User: The target is the SPOR domain-containing protein from Rhodoplanes. The binder, an 88-residue minibinder, covers a surface of strands and nearby loops where lysines and an arginine surround patches of leucine and tyrosine. Every effect on binding here is a computer prediction, as are the structures; nothing was measured.

Target: MTTPVPSAAETGGYVVQLSAQKTPEEARASFRAMQSKYPSVLSDRQVLVKKKDLGAKGIYYGSQVGPFASRDSAIQLCESLKAAGGNCLVQKN

Starting binder: SLKEFLEFARKNFDWFLNNFDEGKELAVEILIPRFSSSRARRLLRRRLRRVFKSFRNFDYGGDPDAFLYLLLENIEEVIEEAREEDAQ

Structure prediction before any mutation:
């Protein structure tokens, strides 16, 4: 089976990873908890749930915000979250 | 080596999290010899400090492999940046 062309929709620069969870449901719940705790930063954002297959080491689901066109935009969000008391990682998409 | 560092962290994950500043210093010591310019070495130290600080309280859902995969991804980005800086 050939896969479809993956390119343009996936090239969105950077994401802000809020947590890594074992199921998509936990990733969404993690996001809702973070959003409720830090509404000044996250109230207008939607979660992206990203599956990551680590092969023999298993699978995790990242709870993310983005994508951001630039690294600086992702950094700005992540720094705002840290200033509010939360945590996050900036990752290239 | 970085591979040995990550294997150690995996095998001793609870210790690694409780001694995270020591783990950071060890990562610096492993990587700093790869770079010759003082600009690249300063960038490496600064960026690794920031990476480890971000991972200290990161919610990884109790999955050490997810944690270490993400940590390696971030370290690799720092290596790439330092390598570009060293090439100038």
């Amino acid at each position: 089976m050939t896969t479809p062309v993956p390119s343009a929709a996936e090239t969105g620069g950077y994401v802000v990873q809020l947590s890594a969870q074992k199921t998509p449901e936990e990733a969404r719940a993690s996001f809702r908890a973070m959003q409720s705790k830090y509404p000044s930063v996250l109230s207008d954002r939607q979660v992206l749930v990203k599956k990551k297959d680590l092969g023999a080491k298993g699978i995790y689901y990242g709870s993310q915000v983005g994508p951001f066109a630039s690294r600086d935009s992702a950094i700005q969000l992540c720094e705002s979250l840290k200033a509010a008391g939360g945590n996050c990682l900036v990752q290239k998409n | 080596s970085l591979k040995e560092f990550l294997e150690f962290a995996r095998k001793n994950f609870d210790w690694f999290l409780n001694n995270f500043d020591e783990g950071k210093e060890l990562a610096v010591e492993i990587l700093i010899p790869r770079f010759s310019s003082s600009r690249a070495r300063r960038l490496l130290r600064r960026r690794l400090r920031r990476v480890f600080k971000s991972f200290r309280n990161f919610d990884y859902g109790g999955d050490p492999d997810a944690f270490l995969y993400l940590l390696l991804e971030n370290i690799e980005e720092v290596i790439e940046e330092a390598r570009e800086e060293d090439a100038q």

What holds this parent sequence in place?

Advisor: In the model, binder helix 5 runs along target K52, L54, K57, Y60 and R71, with E77 and E81 both paired to R71. The loop before it places F58 on Q17 to A20 and L89, while D59 and G61 bond to the A20 backbone through their own backbones. In helix 4, S54 bonds to K82 and F55 rests on L89.

User: The first step makes four replacements in helix 5: Y69D, N74T, E77D and E81L. What happens?

Advisor: The set is predicted to be beneficial, so all four carry forward. Y69 lay against target K52, L54 and Y60; D69 keeps the last two and forms a salt bridge with K52. T74 gains a hydrogen bond to Q91. D77 and L81 give up the salt bridges to R71, but D77 bonds to the K92 backbone and L81 rests on R71. An acid beside K52 probably suits its charge, though the four changes can't be separated.

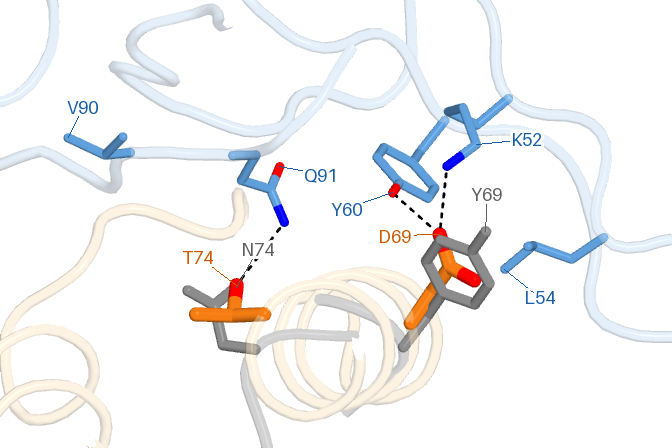
Y69D and N74T near target K52, L54, Y60, V90 and Q91, with old side chains gray, new ones orange and target residues blue. In every panel, a dashed line is a polar contact in that particular model; the discussion ignores those that don't recur across predictions.

User: On that new parent sequence, the next step combines F55Y in helix 4, F58L in the loop, and D69N and E84Q in helix 5. Does it hold?

Advisor: No, it is predicted to be strongly deleterious, and the parent sequence stays. The model no longer places this binder reliably, so its new contacts can't be read. At stake were F55 on target L89, F58 across Q17, L18, S19 and L89, and the D69 salt bridge to K52. E84 had no steady target contact. Smaller L58 and uncharged N69 may each weaken the fit, but the group hides their shares.

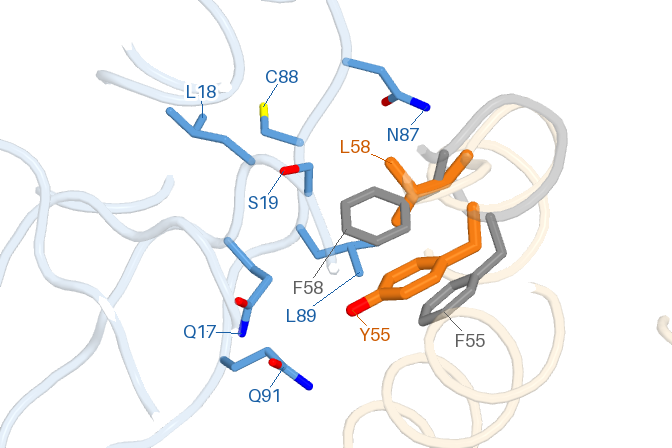
F58L and F55Y laid onto the earlier design's pose, near target L18, S19 and L89.

User: What about a single replacement in helix 5, E80K?

Advisor: Strongly deleterious, according to the prediction; E80 is kept. E80 only grazes target K92, yet K80 puts a second positive charge beside it. Repulsion is a likely reason. The backbone hydrogen bond from binder L70 to Q91 disappears too.

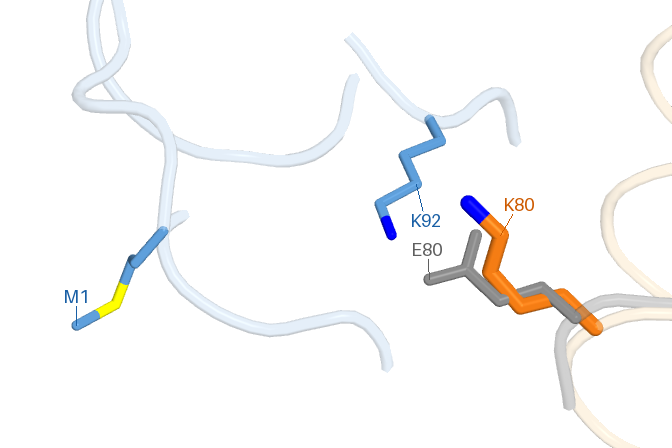
E80K near target K92 and M1.

User: Now three helix 5 positions change together: D69H, D77N and E80L.

Advisor: This step is also predicted to be strongly deleterious, so the parent sequence is unchanged. H69 still touches target L54 and Y60 but loses the salt bridge to K52. N77 loses the bond to the K92 backbone, and L80 has no steady contact. L70 also leaves L89, while F58 reaches C88. The shared theme may be lost negative charge near lysines, though no single replacement can be blamed.

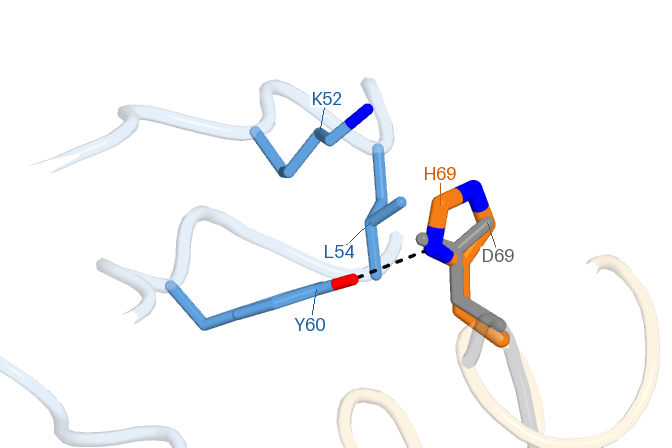
D69H near target K52, L54 and Y60.

User: In the loop, D59N removes a charge and keeps the size. Does that matter?

Advisor: It is predicted to be neutral, and the parent sequence keeps D59. N59 repeats every contact: it lies against target S19, shares a backbone-to-backbone bond with A20 and bonds to Q21. The charge itself seems to add little here, since Q21 is uncharged.

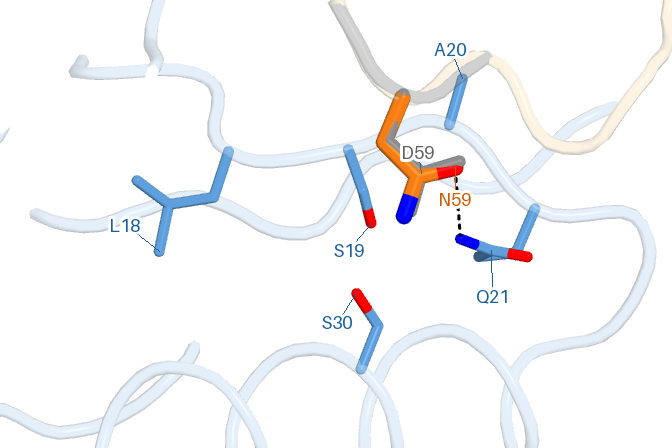
D59N near target S19, A20 and Q21.

User: The next step reshapes the same region with F55I, F58W and D59Y.

Advisor: The prediction is strongly deleterious, and none of the three is kept. The parent sequence has F55 on target L89, F58 over Q17, L18, S19 and L89, and D59 bonded to A20 and Q21. With the replacements, the binder has no dependable placement. Larger side chains at 58 and 59 may crowd the strand, but the step can't show which change does the harm.

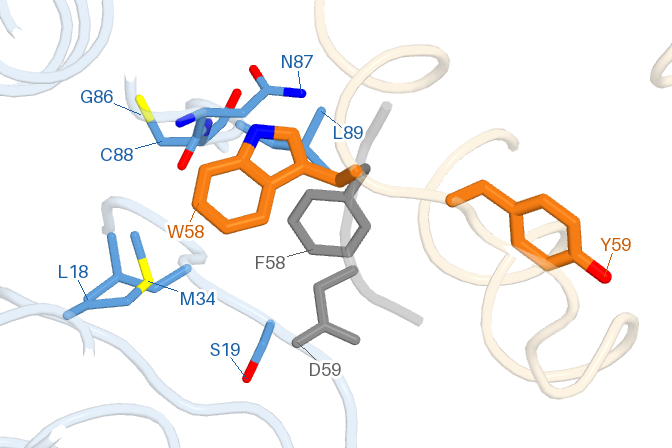
F58W and D59Y laid onto the earlier design's pose, near target L18, S19, C88 and L89.

User: What if S54P, at helix 4, joins the loop replacements N57E, D59N and Y60L?

Advisor: Together they are predicted to be strongly deleterious, so the parent sequence stands. S54 bonds to target K82 and, through its backbone, to N87; N57 and Y60 make only slight contact with N87 and A20. The variant's pose is too uncertain to read. Proline lacks a backbone N-H and S54's hydroxyl, so P54 is a plausible weak point. D59N was neutral alone, which makes it a less likely cause.

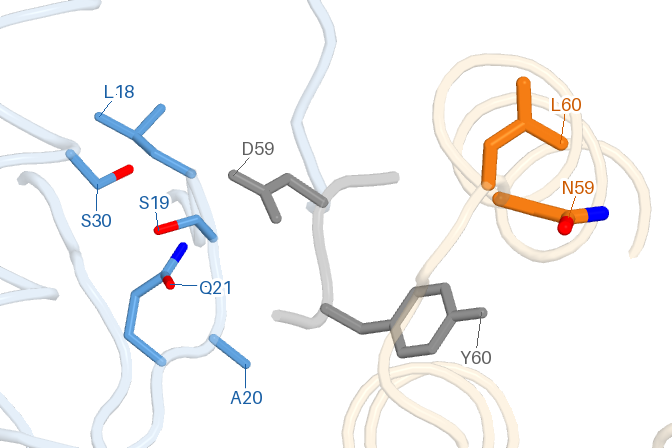
D59N and Y60L laid onto the earlier design's pose, near target S19, A20 and Q21.

User: Next come S54K in helix 4 and D65E, D69I and E84G in helix 5.

Advisor: Again strongly deleterious by prediction, with nothing carried forward. S54 bonds to target K82, D65 sits against K57, D69 pairs with K52, and E84 has no steady contact. None of these can be traced in the variant, whose placement is unreliable. K54 would bring positive charge towards K82, and I69 can't pair with K52. Either could contribute.

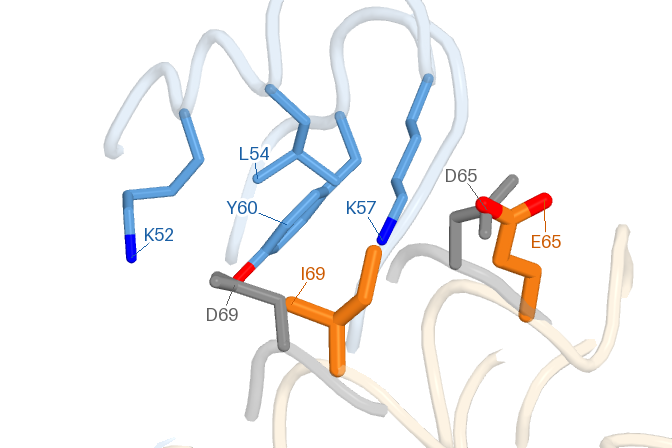
D69I and D65E laid onto the earlier design's pose, near target K52, L54, K57 and Y60.

User: How does the parent sequence take D59H in the loop with A66G, T74S and L81F in helix 5?

Advisor: Badly: the step is predicted to be strongly deleterious, and the parent sequence remains. It has D59 at target S19, A20 and Q21, A66 against Y60, T74 bonded to Q91 and L81 on R71. The new binding pose is not trustworthy. Glycine at 66 could loosen the helix, but that is only one candidate among four.

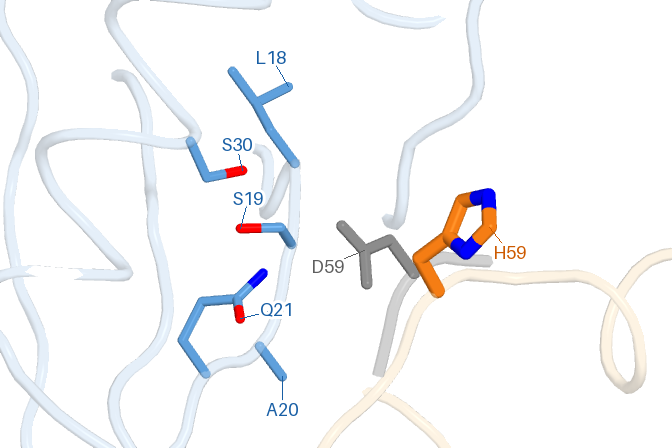
D59H near target S19, A20 and Q21.

User: And Y60L in the loop with A66S, D77F and E80S in helix 5?

Advisor: Strongly deleterious in the prediction, so all four are dropped. Y60 has slight contact with target A20, A66 touches Y60 of the target, D77 bonds to the K92 backbone and E80 lies near K92. The model can't settle the variant's position. Two acids near K92 are lost at once, a possible reason, but the replacements aren't isolated.

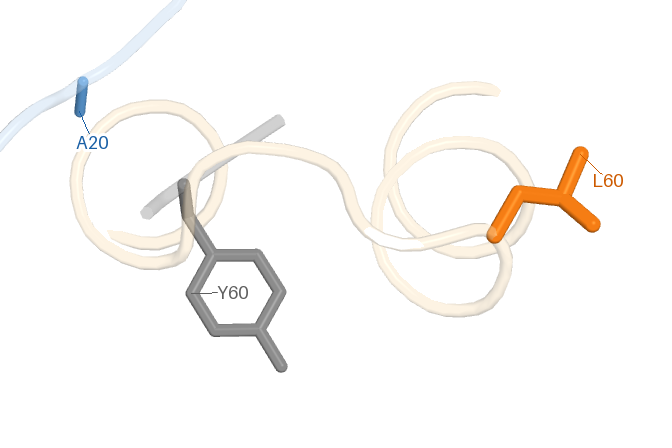
Y60L laid onto the earlier design's pose, near target A20.

User: The following step pairs loop replacements N57I and Y60D with E73K and L81S in helix 5.

Advisor: It is predicted to be strongly deleterious; the parent sequence carries on. There, E73 forms a salt bridge with target K52 and L81 covers R71, while N57 and Y60 contribute little contact. No reliable pose shows what replaces them. K73 would set like charges together at K52, a likely problem, though not a proven sole cause.

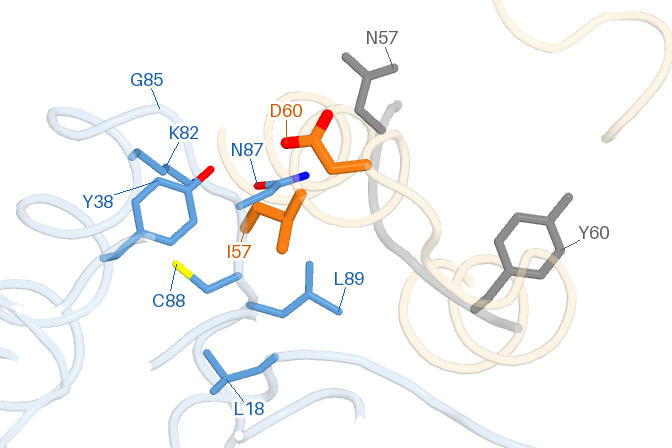
Y60D and N57I laid onto the earlier design's pose, near target L18, N87 and L89.

User: One loop replacement now, G61D. Can this position carry a side chain?

Advisor: The prediction says not this one: G61D is strongly deleterious, and G61 stays. G61 uses its backbone to bond with the backbone of target A20. With D61, the complex loses its confident placement. Glycine's lack of a side chain probably lets the loop come close to the strand.

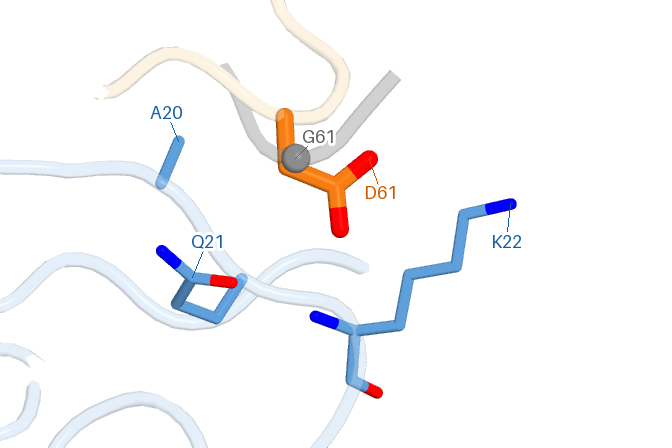
G61D near target A20, Q21 and K22.

User: The next step spans three regions: R47Q in helix 4, N57G in the loop and D65E in helix 5.

Advisor: This one is predicted to be beneficial, and all three replacements enter the parent sequence. R47 had no steady target contact; Q47 bonds to target R71. G57 still only brushes N87, and E65 stays against K57. Binder R10 now comes near K57, and R50 near R71, while R50 also pairs with the binder's own E79. Uncharged Q47 may suit R71 better than another positive charge, but the credit is shared.

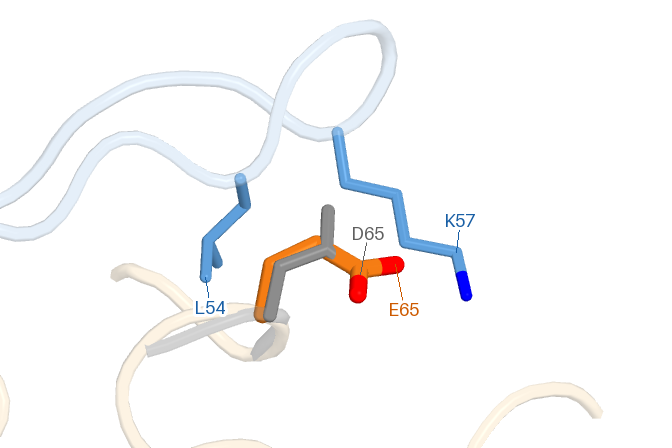
D65E near target L54 and K57.

User: Does D59N behave differently on this new parent sequence?

Advisor: No, it is again predicted to be neutral, so D59 stays. Its contacts with target S19, A20 and Q21 all persist in N59. The similar size and polarity of the two side chains probably explain the match.

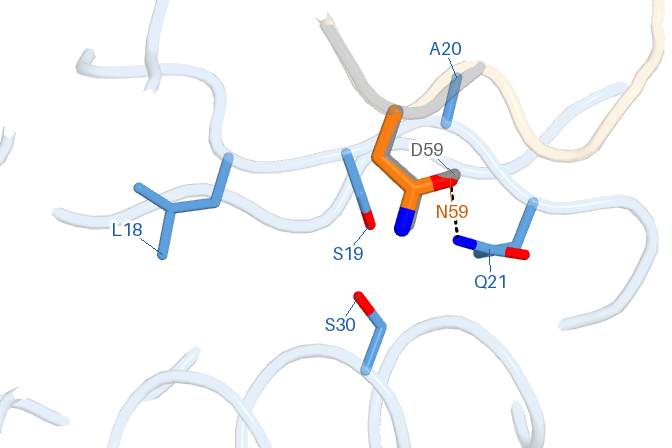
D59N in the updated design, near target S19, A20 and Q21.

User: In helix 5, A66Y adds a large aromatic ring facing target Y60. What does that do?

Advisor: A66Y is predicted to be strongly deleterious, and A66 remains. Y66 still touches target Y60 and even bonds to the I59 backbone, so the listed contacts don't explain the loss. The ring's bulk may cost more than its added bond returns.

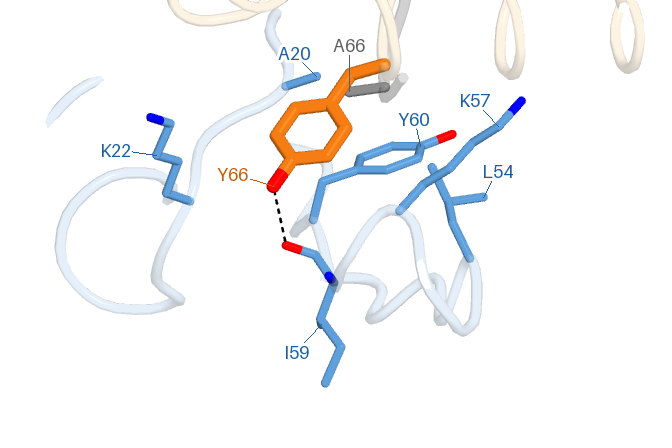
A66Y near target I59 and Y60.

User: Now four replacements come together: R10Q in helix 1, F58T in the loop, and A66V and E73T in helix 5.

Advisor: They are predicted to be strongly deleterious, leaving the parent sequence as it was. F58 covers target Q17, L18, S19, C88 and L89; E73 pairs with K52 and bonds to Q91; A66 touches Y60. R10 merely sits near K57, where its charge is unhelpful. The variant has no clear pose. T58 loses an aromatic ring and T73 a negative charge, both plausible causes that this step can't separate.

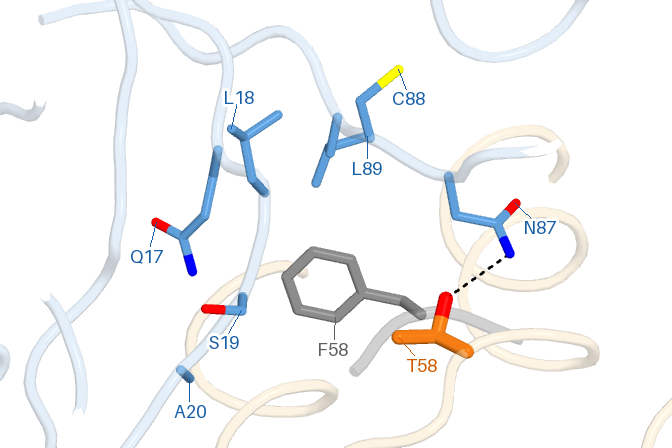
F58T near target Q17, L18, S19, C88 and L89.

User: What about F20L, in helix 3 and away from the target?

Advisor: F20L is predicted to be beneficial and joins the parent sequence. Neither F20 nor L20 steadily touches the target. T74 swaps its hydrogen bond to target Q91 for simple contact, and R50 loses its pairing with binder E79. These changes don't account for the gain; an effect within the binder is possible, but not shown.

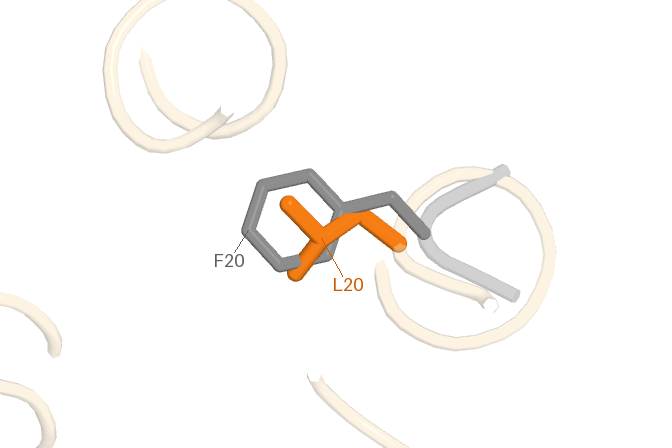
F20L in helix 3, with no target residue close enough to be drawn.

User: On that parent sequence, E73D shortens an acid in helix 5. Does the length matter?

Advisor: Hardly: the replacement is predicted to be neutral, and E73 stays. D73 keeps the salt bridge to target K52 but loses the hydrogen bond to Q91. The retained negative charge probably matters more than that bond.

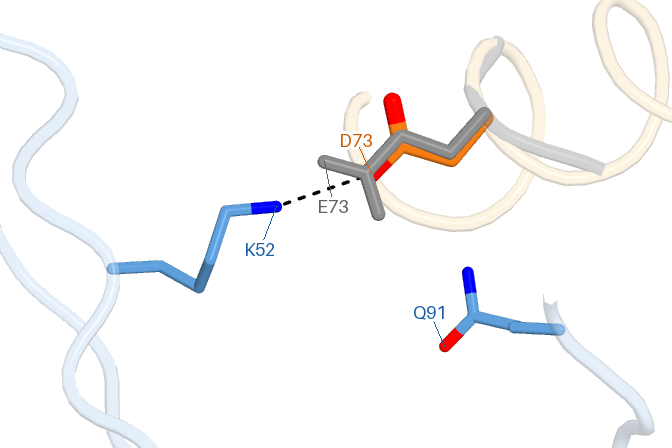
E73D near target K52 and Q91.

User: The next step joins Q47F in helix 4, R56V in the loop and L70Q in helix 5.

Advisor: It is predicted to be strongly deleterious, so the parent sequence keeps Q47, R56 and L70. F47 loses the bond to target R71 and hardly meets it. V56 retains the backbone bond to N87. Q70 bonds to Q17 and still touches Y60 and L89, but E73 and T74 lose their contacts with Q91. Polar Q70 may suit the greasy L89 less well, though the three effects are mixed.

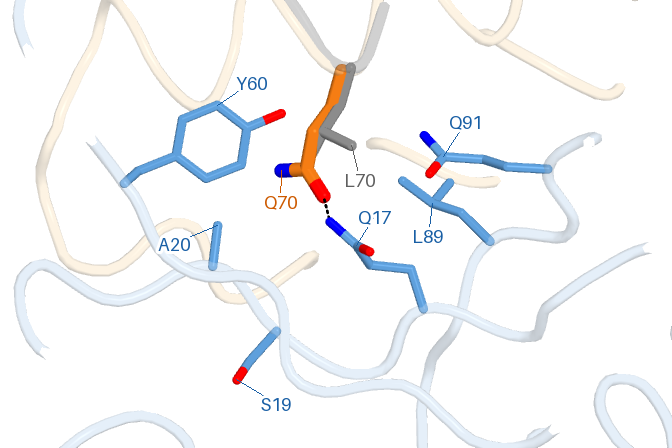
L70Q near target Q17, Y60, L89 and Q91.

User: Which sequence comes out best overall?

Advisor: The parent sequence after F20L. It carries Y69D, N74T, E77D, E81L, R47Q, N57G, D65E and F20L, and is predicted to be far better than the starting binder.

Best design: SLKEFLEFARKNFDWFLNNLDEGKELAVEILIPRFSSSRARRLLRRQLRRVFKSFRGFDYGGDPEAFLDLLLETIEDVIELAREEDAQ

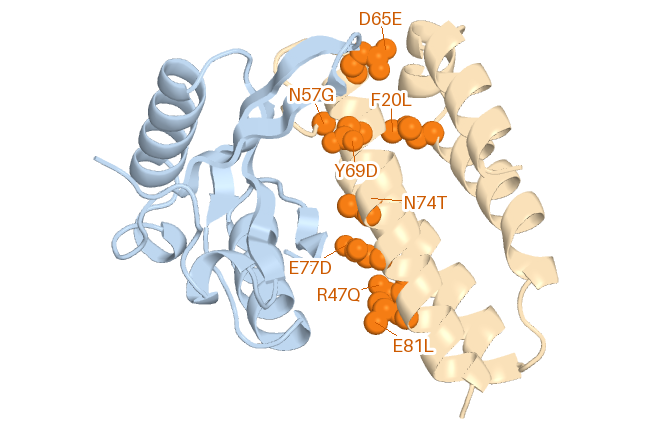
The whole final complex, with the target pale blue, the binder pale orange and the side chains that differ from the start as orange spheres.

User: So what does this target want from a binder?

Advisor: The predictions favor acids facing its lysines. D69 and E73 pair with target K52, and at 73 either acid serves. E80 should not become lysine beside K92; D77, which bonds to the K92 backbone, also looks worth keeping, though its losing replacements came in groups.

They favor a snug loop too. G61 should stay glycine, at least rather than aspartate. Position 59 accepts D or N, both of which reach S19, A20 and Q21. F58 and F55 offer aromatic cover around L89, and every step that replaced them failed, but always alongside other changes. L70 adds greasy contact there, with the same doubt.

Near Y60, A66 is best kept small: tyrosine alone is harmful, and G, S and V appear only in failed groups. S54 is a sensible polar partner for K82. Around R71, Q47 and L81 belong to the best design, so a salt bridge there is not essential.

What to avoid is extra positive charge near the lysines, bulk at 61 or 66, and trust in contact counts alone: A66Y gains a bond and still loses, while F20L helps without touching the target.